# Mutations in an Antibody Fv Modelled Against LolB

The target was the outer-membrane lipoprotein LolB from Acidovorax.

Target sequence (residues named without a prefix): MVAKPERPYWSGRLALQMEEESAQSFSALFELEGSEDQGELILLSPLGNTLGKLKWSSEGATLQTGQQEQTSHSLDALLAQVTGEAIPIKAIFDWLRGIETNAAGWVADLSALSQGRITAQRSDPKPKAILRIAFTH

Starting Fv (heavy chain H: and light chain L:, each numbered sequentially): VH: QVQLVQSGAEVKKPGASVKVSCKASGYNFYRGEIEWVRQAPRQGLEWMGEIIPRYGTTRLNQKFKDRVTMTRDTSTSTVYMELSSLRSEDTAVYYCARSVGGHAPEYWGQGTLVTVSS VL: DIVMTQTPLSLSVTPGQPASISCRSSQSLLDDLGTTLLYWYLHKPGQPPQLLIYEVSNRVSGVPDRFSGSGSGTDFTLKISRVEAEDVGVYYCMQSLSGPRTFGGGTKVEIK

Structure prediction before any mutation:
């Protein structure tokens, strides 16, 4: 009997840029598994070394960075400690499914979703932020 | 710690096939990709393709697409590269390497020498 | 396929002296996320390839700071400020912008 993974899974790259900066504020590889209700996000350096591991469930969320672990009820706030901005992880699941959910000031452009691309912008608060996602699964 | 351990050296005759194994450990085998790169004597590095172990899907260098098959066995955390219709110019060291998100691999197997001679 | 052209083919360097290796791609390696997908590997005899520099200029953890990468668009350079005996091997640039991944032809670095 062969056990198979049953949870949705995506991997790829993401980049976060503030509009008035010439360089990216944050970039990483990612592995995303599960759903908005229970899941895991691993952010990795471009070499595959773990920058942070987030897990969430009905019990709350945890962020592991190196040997440290933090717990919170705010998943987006935990992610902000790694990326520098509160990225709406739960909305990302909708965007991956082709649903243009607005969240926390973020508006997604899904016109290139069939090519594995998502662009989202947050115009308020300033500075304007742009999130770009390239995924392969 | 990520580790990739490959099968041992092989000697083959032209027209035969070879199947090289790459056993992964130290990470979740269902995550990331395994790539294959070879180096012929006195030649540079050549990318052959990749496999995504979670799905068993592959992306192959067009140069090899008719002769190479990449598979995996999730129960043993092992990927395989099989090269058929061997020619003398296929004599090379074959490497497996792990990457994430389609990026450059950092973790490499030790290499497998395949010698094709009559 | 993206063609990667390295120069020189070989370098013979007195220990402690600098070395410079050029890599040119047949098209820009800048992707749609704003990242330039150019990498440098060192292949030492008897070892698998070792990644030194990722995304043009970032050193892998544990790589000495005498290694530096630079460039943009189609033109890239790897510099070794003071070559040491452990730096002997063949250096390759590689692109990950499009499949197939392609390597430069290699630059052999030797100590004279």
């Amino acid at each position: 009997m062969v056990a198979k993974p049953e949870r949705p899974y995506w991997s790829g790259r993401l980049a976060l840029q503030m509009e008035e900066e010439s360089a990216q504020s944050f970039s990483a590889l990612f592995e995303l598994e599960g759903s908005e209700d229970q899941g895991e996000l691993i952010l990795l350096s471009p070499l595959g070394n773990t920058l942070g591991k987030l897990k969430w469930s009905s019990e709350g969320a945890t962020l592991q960075t190196g040997q440290q672990e933090q717990t919170s009820h705010s998943l987006d706030a935990l992610l902000a400690q790694v990326t520098g901005e509160a990225i709406p992880i739960k909305a990302i699941f909708d965007w991956l499914r082709g649903i243009e959910t607005n969240a926390a000031g973020w508006v997604a452009d899904l016109s290139a979703l069939s090519q594995g691309r998502i662009t989202a912008q947050r115009s308020d608060p300033k500075p304007k932020a742009i999130l770009r996602i390239a995924f392969t699964h | 710690q990520v580790q990739l351990v490959q099968s041992g050296a092989e000697v083959k005759k032209p027209g035969a096939s070879v199947k090289v194994s790459c056993k992964a450990s130290g990470y979740n085998f269902y995550r990331g990709e395994i790539e294959w790169v070879r180096q012929a004597p006195r030649q540079g590095l050549e990318w052959m393709g990749e496999i995504i172990p979670r799905y068993g899907t592959t992306r192959l260098n067009q140069k090899f697409k008719d002769r190479v098959t990449m598979t995996r066995d999730t129960s043993t955390s092992t990927v395989y590269m099989e090269l058929s219709s061997l020619r003398s110019e296929d004599t090379a060291v074959y490497y497996c390497a792990r990457s994430v998100g389609g990026h450059a691999p950092e973790y490499w197997g030790q290499g497998t020498l395949v010698t094709v001679s009559s | 396929d993206i063609v990667m052209t390295q120069t020189p083919l070989s370098l013979s360097v007195t220990p402690g002296q600098p070395a410079s290796i050029s890599c040119r791609s047949s098209q820009s390696l800048l992707d749609d996320l704003g990242t330039t997908l150019l990498y440098w590997y060192l292949h030492k005899p008897g070892q698998p390839p070792q990644l030194l520099i990722y995304e043009v200029s970032n050193r892998v953890s544990g790589v000495p700071d005498r290694f530096s990468g630079s460039g943009s668009g189609t033109d890239f350079t790897l510099k070794i400020s003071r070559v040491e005996a452990e730096d002997v091997g063949v250096y390759y640039c590689m692109q990950s912008l499009s499949g197939p991944r392609t390597f430069g032809g290699g630059t052999k670095v030797e100590i004279k």

Nothing was measured in a laboratory: the structures were predicted, and each effect was judged from the computed interface.

## CDR-H1, CDR-H2 and CDR-L1

The first candidate changed G to L at position H:32, where the glycine grazed target E31. The calculation disfavored it relative to the parent sequence, the best design up to that point. No reliable binding geometry emerged, possibly because a leucine side chain needed room that glycine did not.

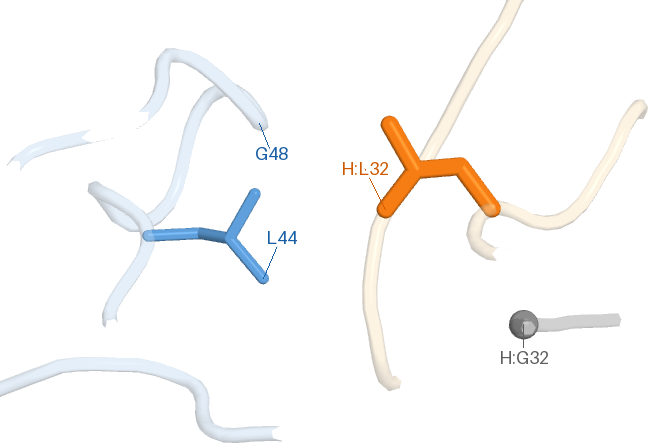
G to L at H:32, with the old residue in gray, the new in orange, and target L44 and G48 in blue. Throughout, dashed lines are the polar contacts of just the one model drawn; some don't hold up in repeat predictions, and the text doesn't count them.

The mutation R to S at position H:59 shortened a side chain that only just reached T136. The calculation was indifferent, and the parent sequence was kept. Serine made no lasting target contact, suggesting that the arginine had contributed little.

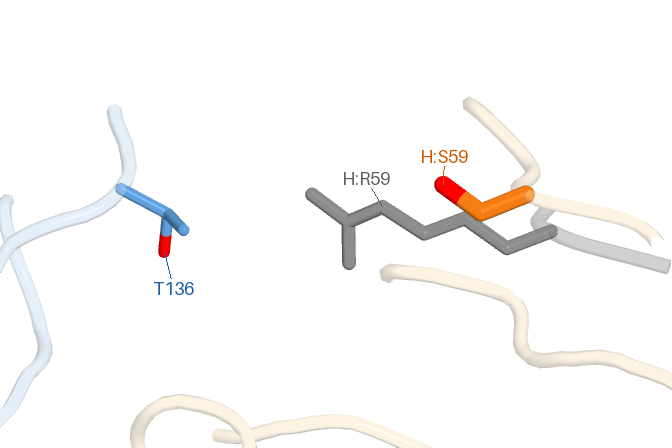
R to S at H:59, with target T136.

L:D32 lay against R117 and formed a salt bridge with it. Changing D to Q at position L:32 made little difference and was not adopted. Glutamine still rested on R117 and hydrogen-bonded to it, while hydrogen bonds appeared from the H:G32 backbone to Y9, H:E33 to T136, and H:H103 to the P46 backbone. These may have offset the lost charge pair.

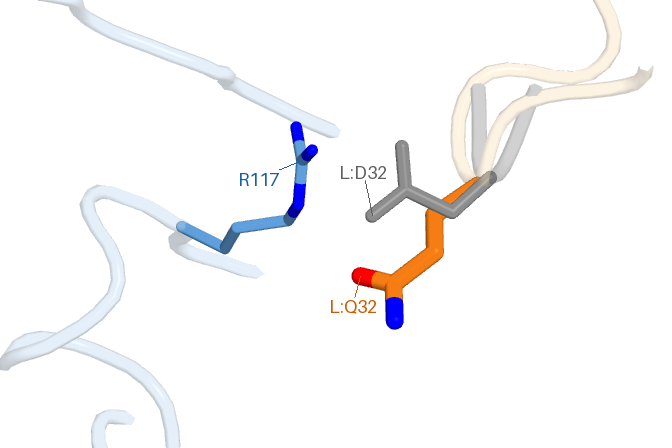
D to Q at L:32, with target R117.

Next door, L to Y at position L:33 replaced a leucine that nestled among R13, L14, A15, R132 and A134 and hydrogen-bonded through its backbone to Q24. This candidate was disfavored. It could not be placed with confidence; the site probably suited a compact aliphatic group better than a long aromatic one.

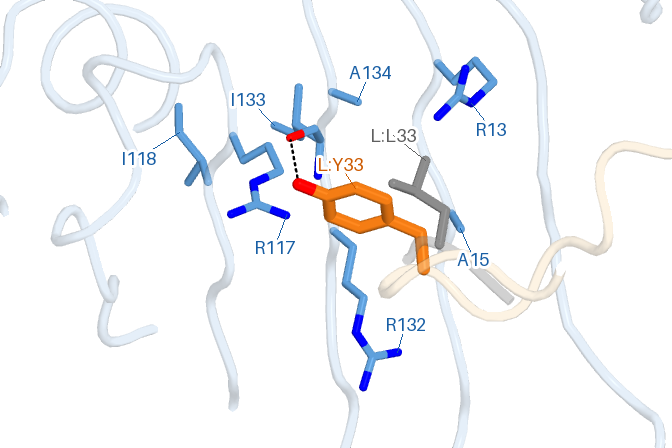
L to Y at L:33, with target residues including R13, A15, R132 and A134.

The mutation Y to E at position H:30 removed a ring that leaned on P5 and hydrogen-bonded to the A3 backbone. The result was neutral, so tyrosine stayed. Glutamate found no steady partner, and H:R54 also left P5, implying that these contacts near the target's N-terminus mattered little.

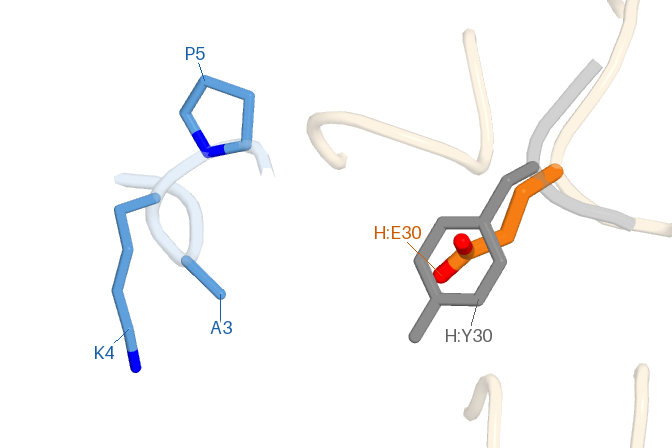
Y to E at H:30, with target A3, K4 and P5.

L:G34 brushed Q24, and the next candidate changed G to N at that position. It was neither favored nor disfavored, and was set aside. Asparagine touched Q24 just as lightly, apparently finding room but no useful interaction.

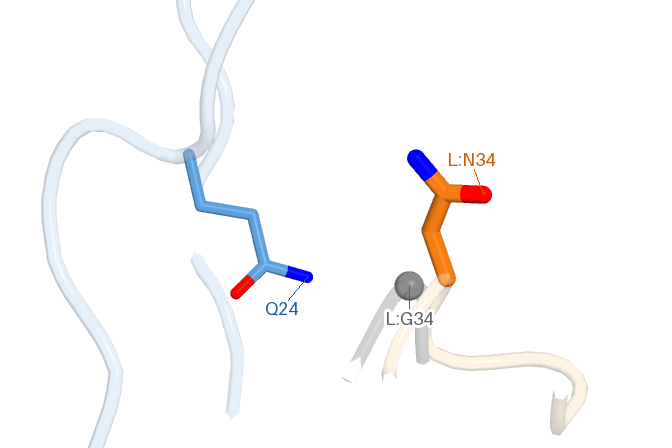
G to N at L:34, with target Q24.

## CDR-H3 and CDR-L2

The mutation G to L at position H:101 added a side chain where glycine had made only glancing contact with R13. The calculation disfavored the change. No dependable pose was obtained, and one plausible reading was that the branched leucine exceeded the available space.

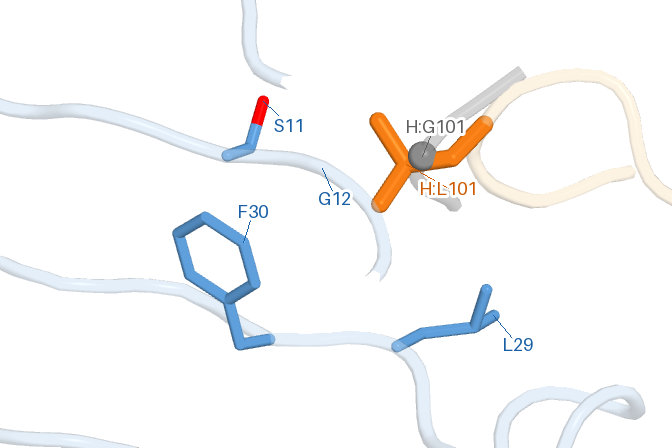
G to L at H:101, with target S11, G12, L29 and F30.

One residue earlier, V to P at position H:100 replaced a valine that rested on L29. This candidate was favored by the calculation and became the parent sequence. Proline lay against L47 and G48, while H:H103 lost its packing with L29 and P46. Because proline restricts the backbone, it may have held CDR-H3 in a shape suited to this target loop.

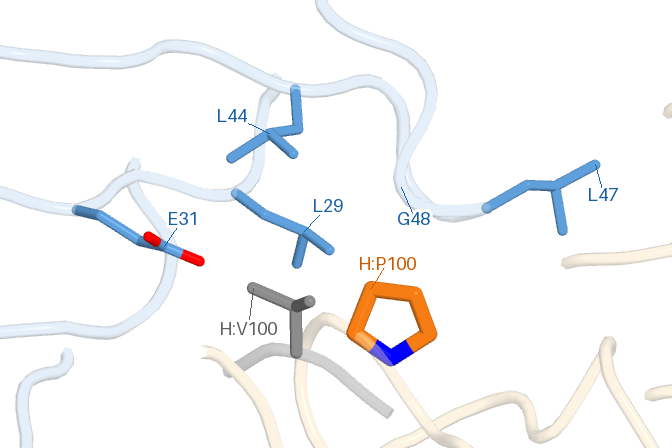
V to P at H:100, with target L29, E31, L44, L47 and G48.

On the new parent, E to Q at position L:55 removed the charge from a residue lying against P46. The mutation was disfavored, and the modelled complex was uncertain. The two side chains are similar in size, which pointed to charge or hydrogen bonding, but contact with a proline explained neither.

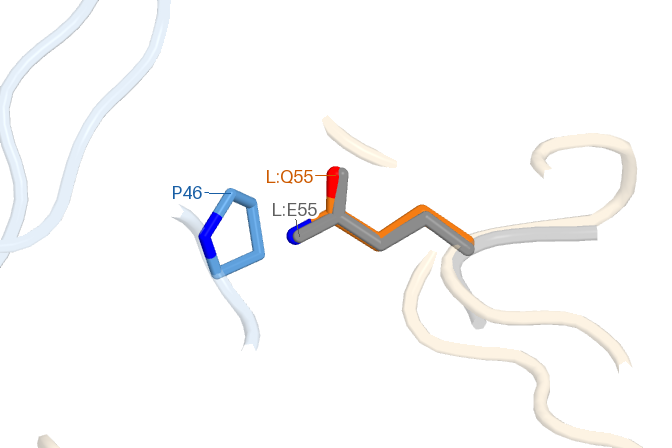
E to Q at L:55, with target P46.

L:V60 made a hydrophobic contact with L47. Changing V to W at position L:60 was strongly disfavored by the calculation. No credible arrangement of the complex was found. Although both residues are hydrophobic, the much larger indole probably could not fit beside the target loop.

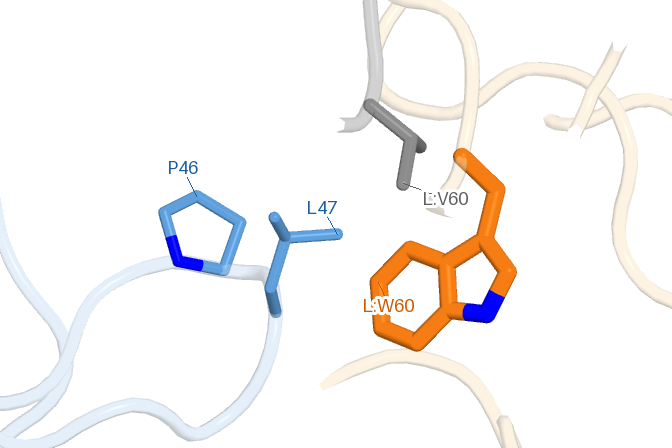
V to W at L:60, with target P46 and L47.

## The heavy chain facing Y9 and E31

The next candidate changed Y to W at position H:55, where tyrosine sat against H137. The calculation favored the parent sequence over it. Without a trustworthy pose the cause remained unclear, though the wider ring or the missing hydroxyl could have been responsible.

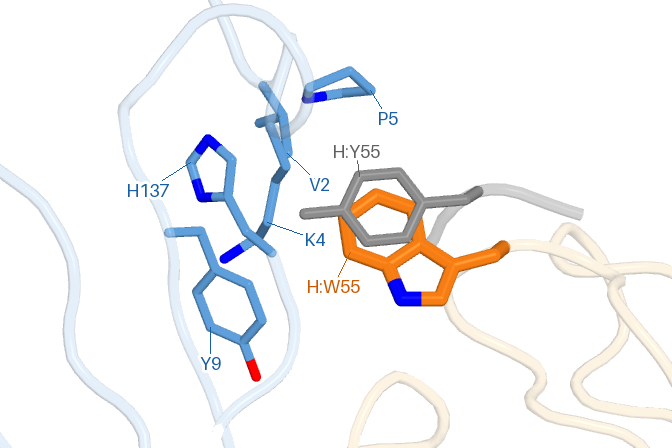
Y to W at H:55, with target residues including P5, Y9 and H137.

The adjacent mutation, R to Y at position H:54, replaced an arginine that lay along P5 and Y9. It was favored and joined H:P100 in the parent sequence. Tyrosine packed against R7, Y9 and E33, and hydrogen-bonded to E33 and the R7 backbone. Backbone hydrogen bonds also formed from H:G32 to Y9 and E31 and from H:G101 to E31, although L:T35 lost its hydrogen bond to R13. A ring with a polar tip seemed to suit this mixed surface and help seat the neighboring loops.

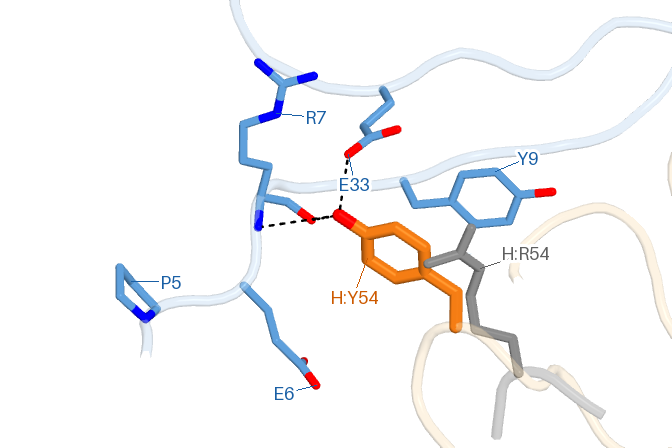
R to Y at H:54, with target P5, E6, R7, Y9 and E33.

With the H:G101 backbone now bonded to E31, a candidate changed G to A at position H:101. The calculation favored it, and it was carried forward. Alanine contacted L29, the bond to E31 was no longer seen, and H:Y55 reached E6. A methyl group probably filled a space too small for leucine, although leucine had been tried in an earlier parent.

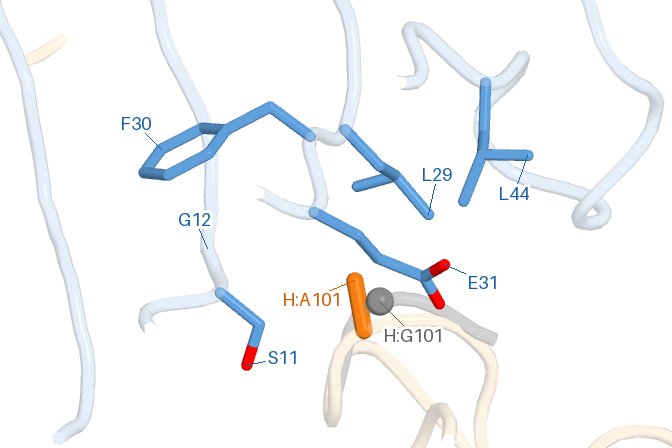
G to A at H:101, with target residues including L29, F30 and E31.

## CDR-L1 facing R117 and R13

The mutation D to E at position L:32 lengthened the acid that paired with R117. The calculation showed no clear preference, and aspartate was retained. Glutamate only skimmed R117 and R132, L:T35 regained its bond to R13, and H:Y55 left E6. As with glutamine, the salt bridge appeared dispensable.

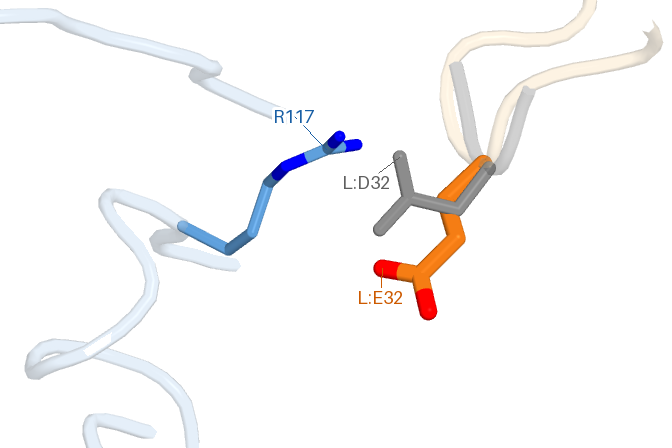
D to E at L:32, with target R117.

L:L37 rested against R13 in the parent sequence. Changing L to Q at position L:37 was disfavored. Glutamine scarcely reached R13, and the heavy chain's contacts shifted: H:Y54 gave up packing with R7 and E33, H:Y55 left E6, both touched P5, and H:P100 picked up L47. Leucine had probably offered a nonpolar surface for the arginine's side chain, helping to orient the Fv.

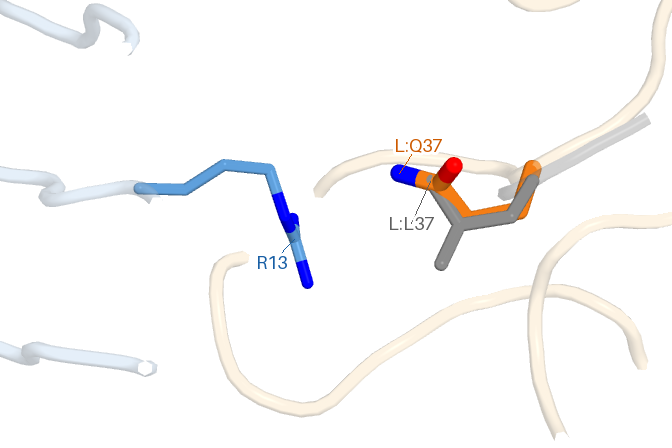
L to Q at L:37, with target R13.

## CDR-H1 and the base of CDR-H3

The mutation Y to W at position H:30 enlarged a ring that by then lay against K4. The outcome was essentially unchanged, and the parent sequence stood. Tryptophan touched K4 and P5, while H:Y55 lost E6. Since glutamate had also been tolerated, this position seemed to demand little of its side chain.

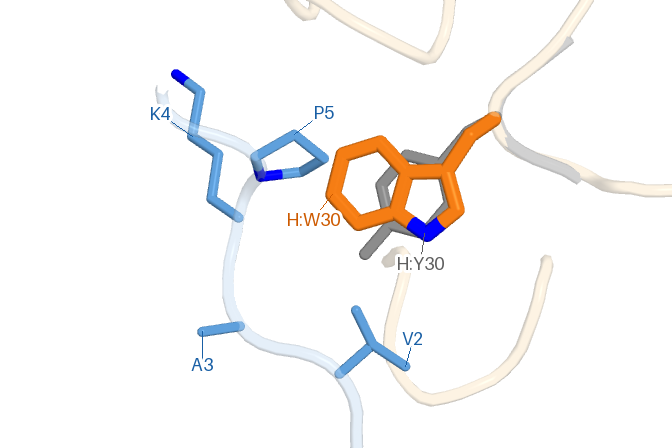
Y to W at H:30, with target V2, A3, K4 and P5.

H:R98 made only marginal contact with E31. The candidate with R to Y at position H:98 was favored by the calculation and was kept. Tyrosine itself had no persistent target contact, but the H:A101 backbone gained a hydrogen bond to E31, and H:Y55 left E6. The benefit may have come indirectly, through the shape of CDR-H3.

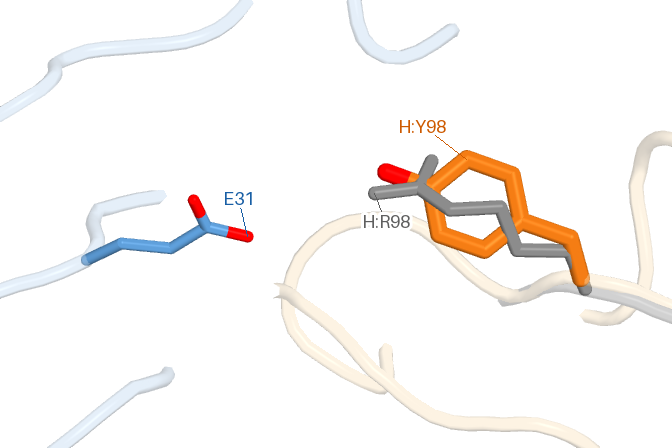
R to Y at H:98, with target E31.

## The whole interface

The best design combined V to P at H:100, R to Y at H:54, G to A at H:101 and R to Y at H:98. It was strongly favored over the starting Fv, and its interface was predicted with confidence.

Its sequence was: VH: QVQLVQSGAEVKKPGASVKVSCKASGYNFYRGEIEWVRQAPRQGLEWMGEIIPYYGTTRLNQKFKDRVTMTRDTSTSTVYMELSSLRSEDTAVYYCAYSPAGHAPEYWGQGTLVTVSS VL: DIVMTQTPLSLSVTPGQPASISCRSSQSLLDDLGTTLLYWYLHKPGQPPQLLIYEVSNRVSGVPDRFSGSGSGTDFTLKISRVEAEDVGVYYCMQSLSGPRTFGGGTKVEIK

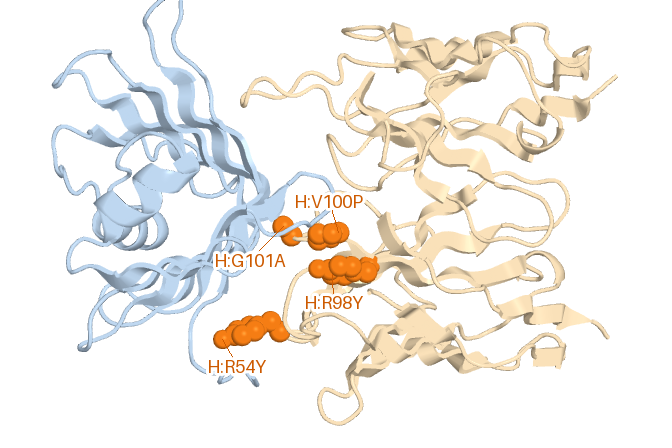
The final complex, with the target in pale blue, the binder in pale orange and the side chains that differ from the start as orange spheres.

Around target Y9, E31 and E33, the predictions favored aromatic packing combined with hydrogen bonds. Tyrosines at H:54 and H:55 supplied both, H:G32 bonded through its backbone, and H:R31, which was never varied, formed salt bridges with E31, E33 and E40. In CDR-H3 they favored proline at H:100 against G48, a small alanine at H:101 against L29, and tyrosine at H:98 in an apparently supporting role.

In the light chain, the predictions favored keeping leucines at L:33 and L:37 around R13, which also paired with L:D31. At the target's P46 and L47, they favored glutamate at L:55 and a compact valine at L:60, alongside the unvaried L:Y54, H:H103, H:E106 and H:Y107.

Positions H:30, H:59, L:32 and L:34 tolerated the mutations tried. The predictions argued against glutamine at L:37 or L:55, and against bulky replacements at H:32, H:55, H:101, L:33 and, above all, L:60.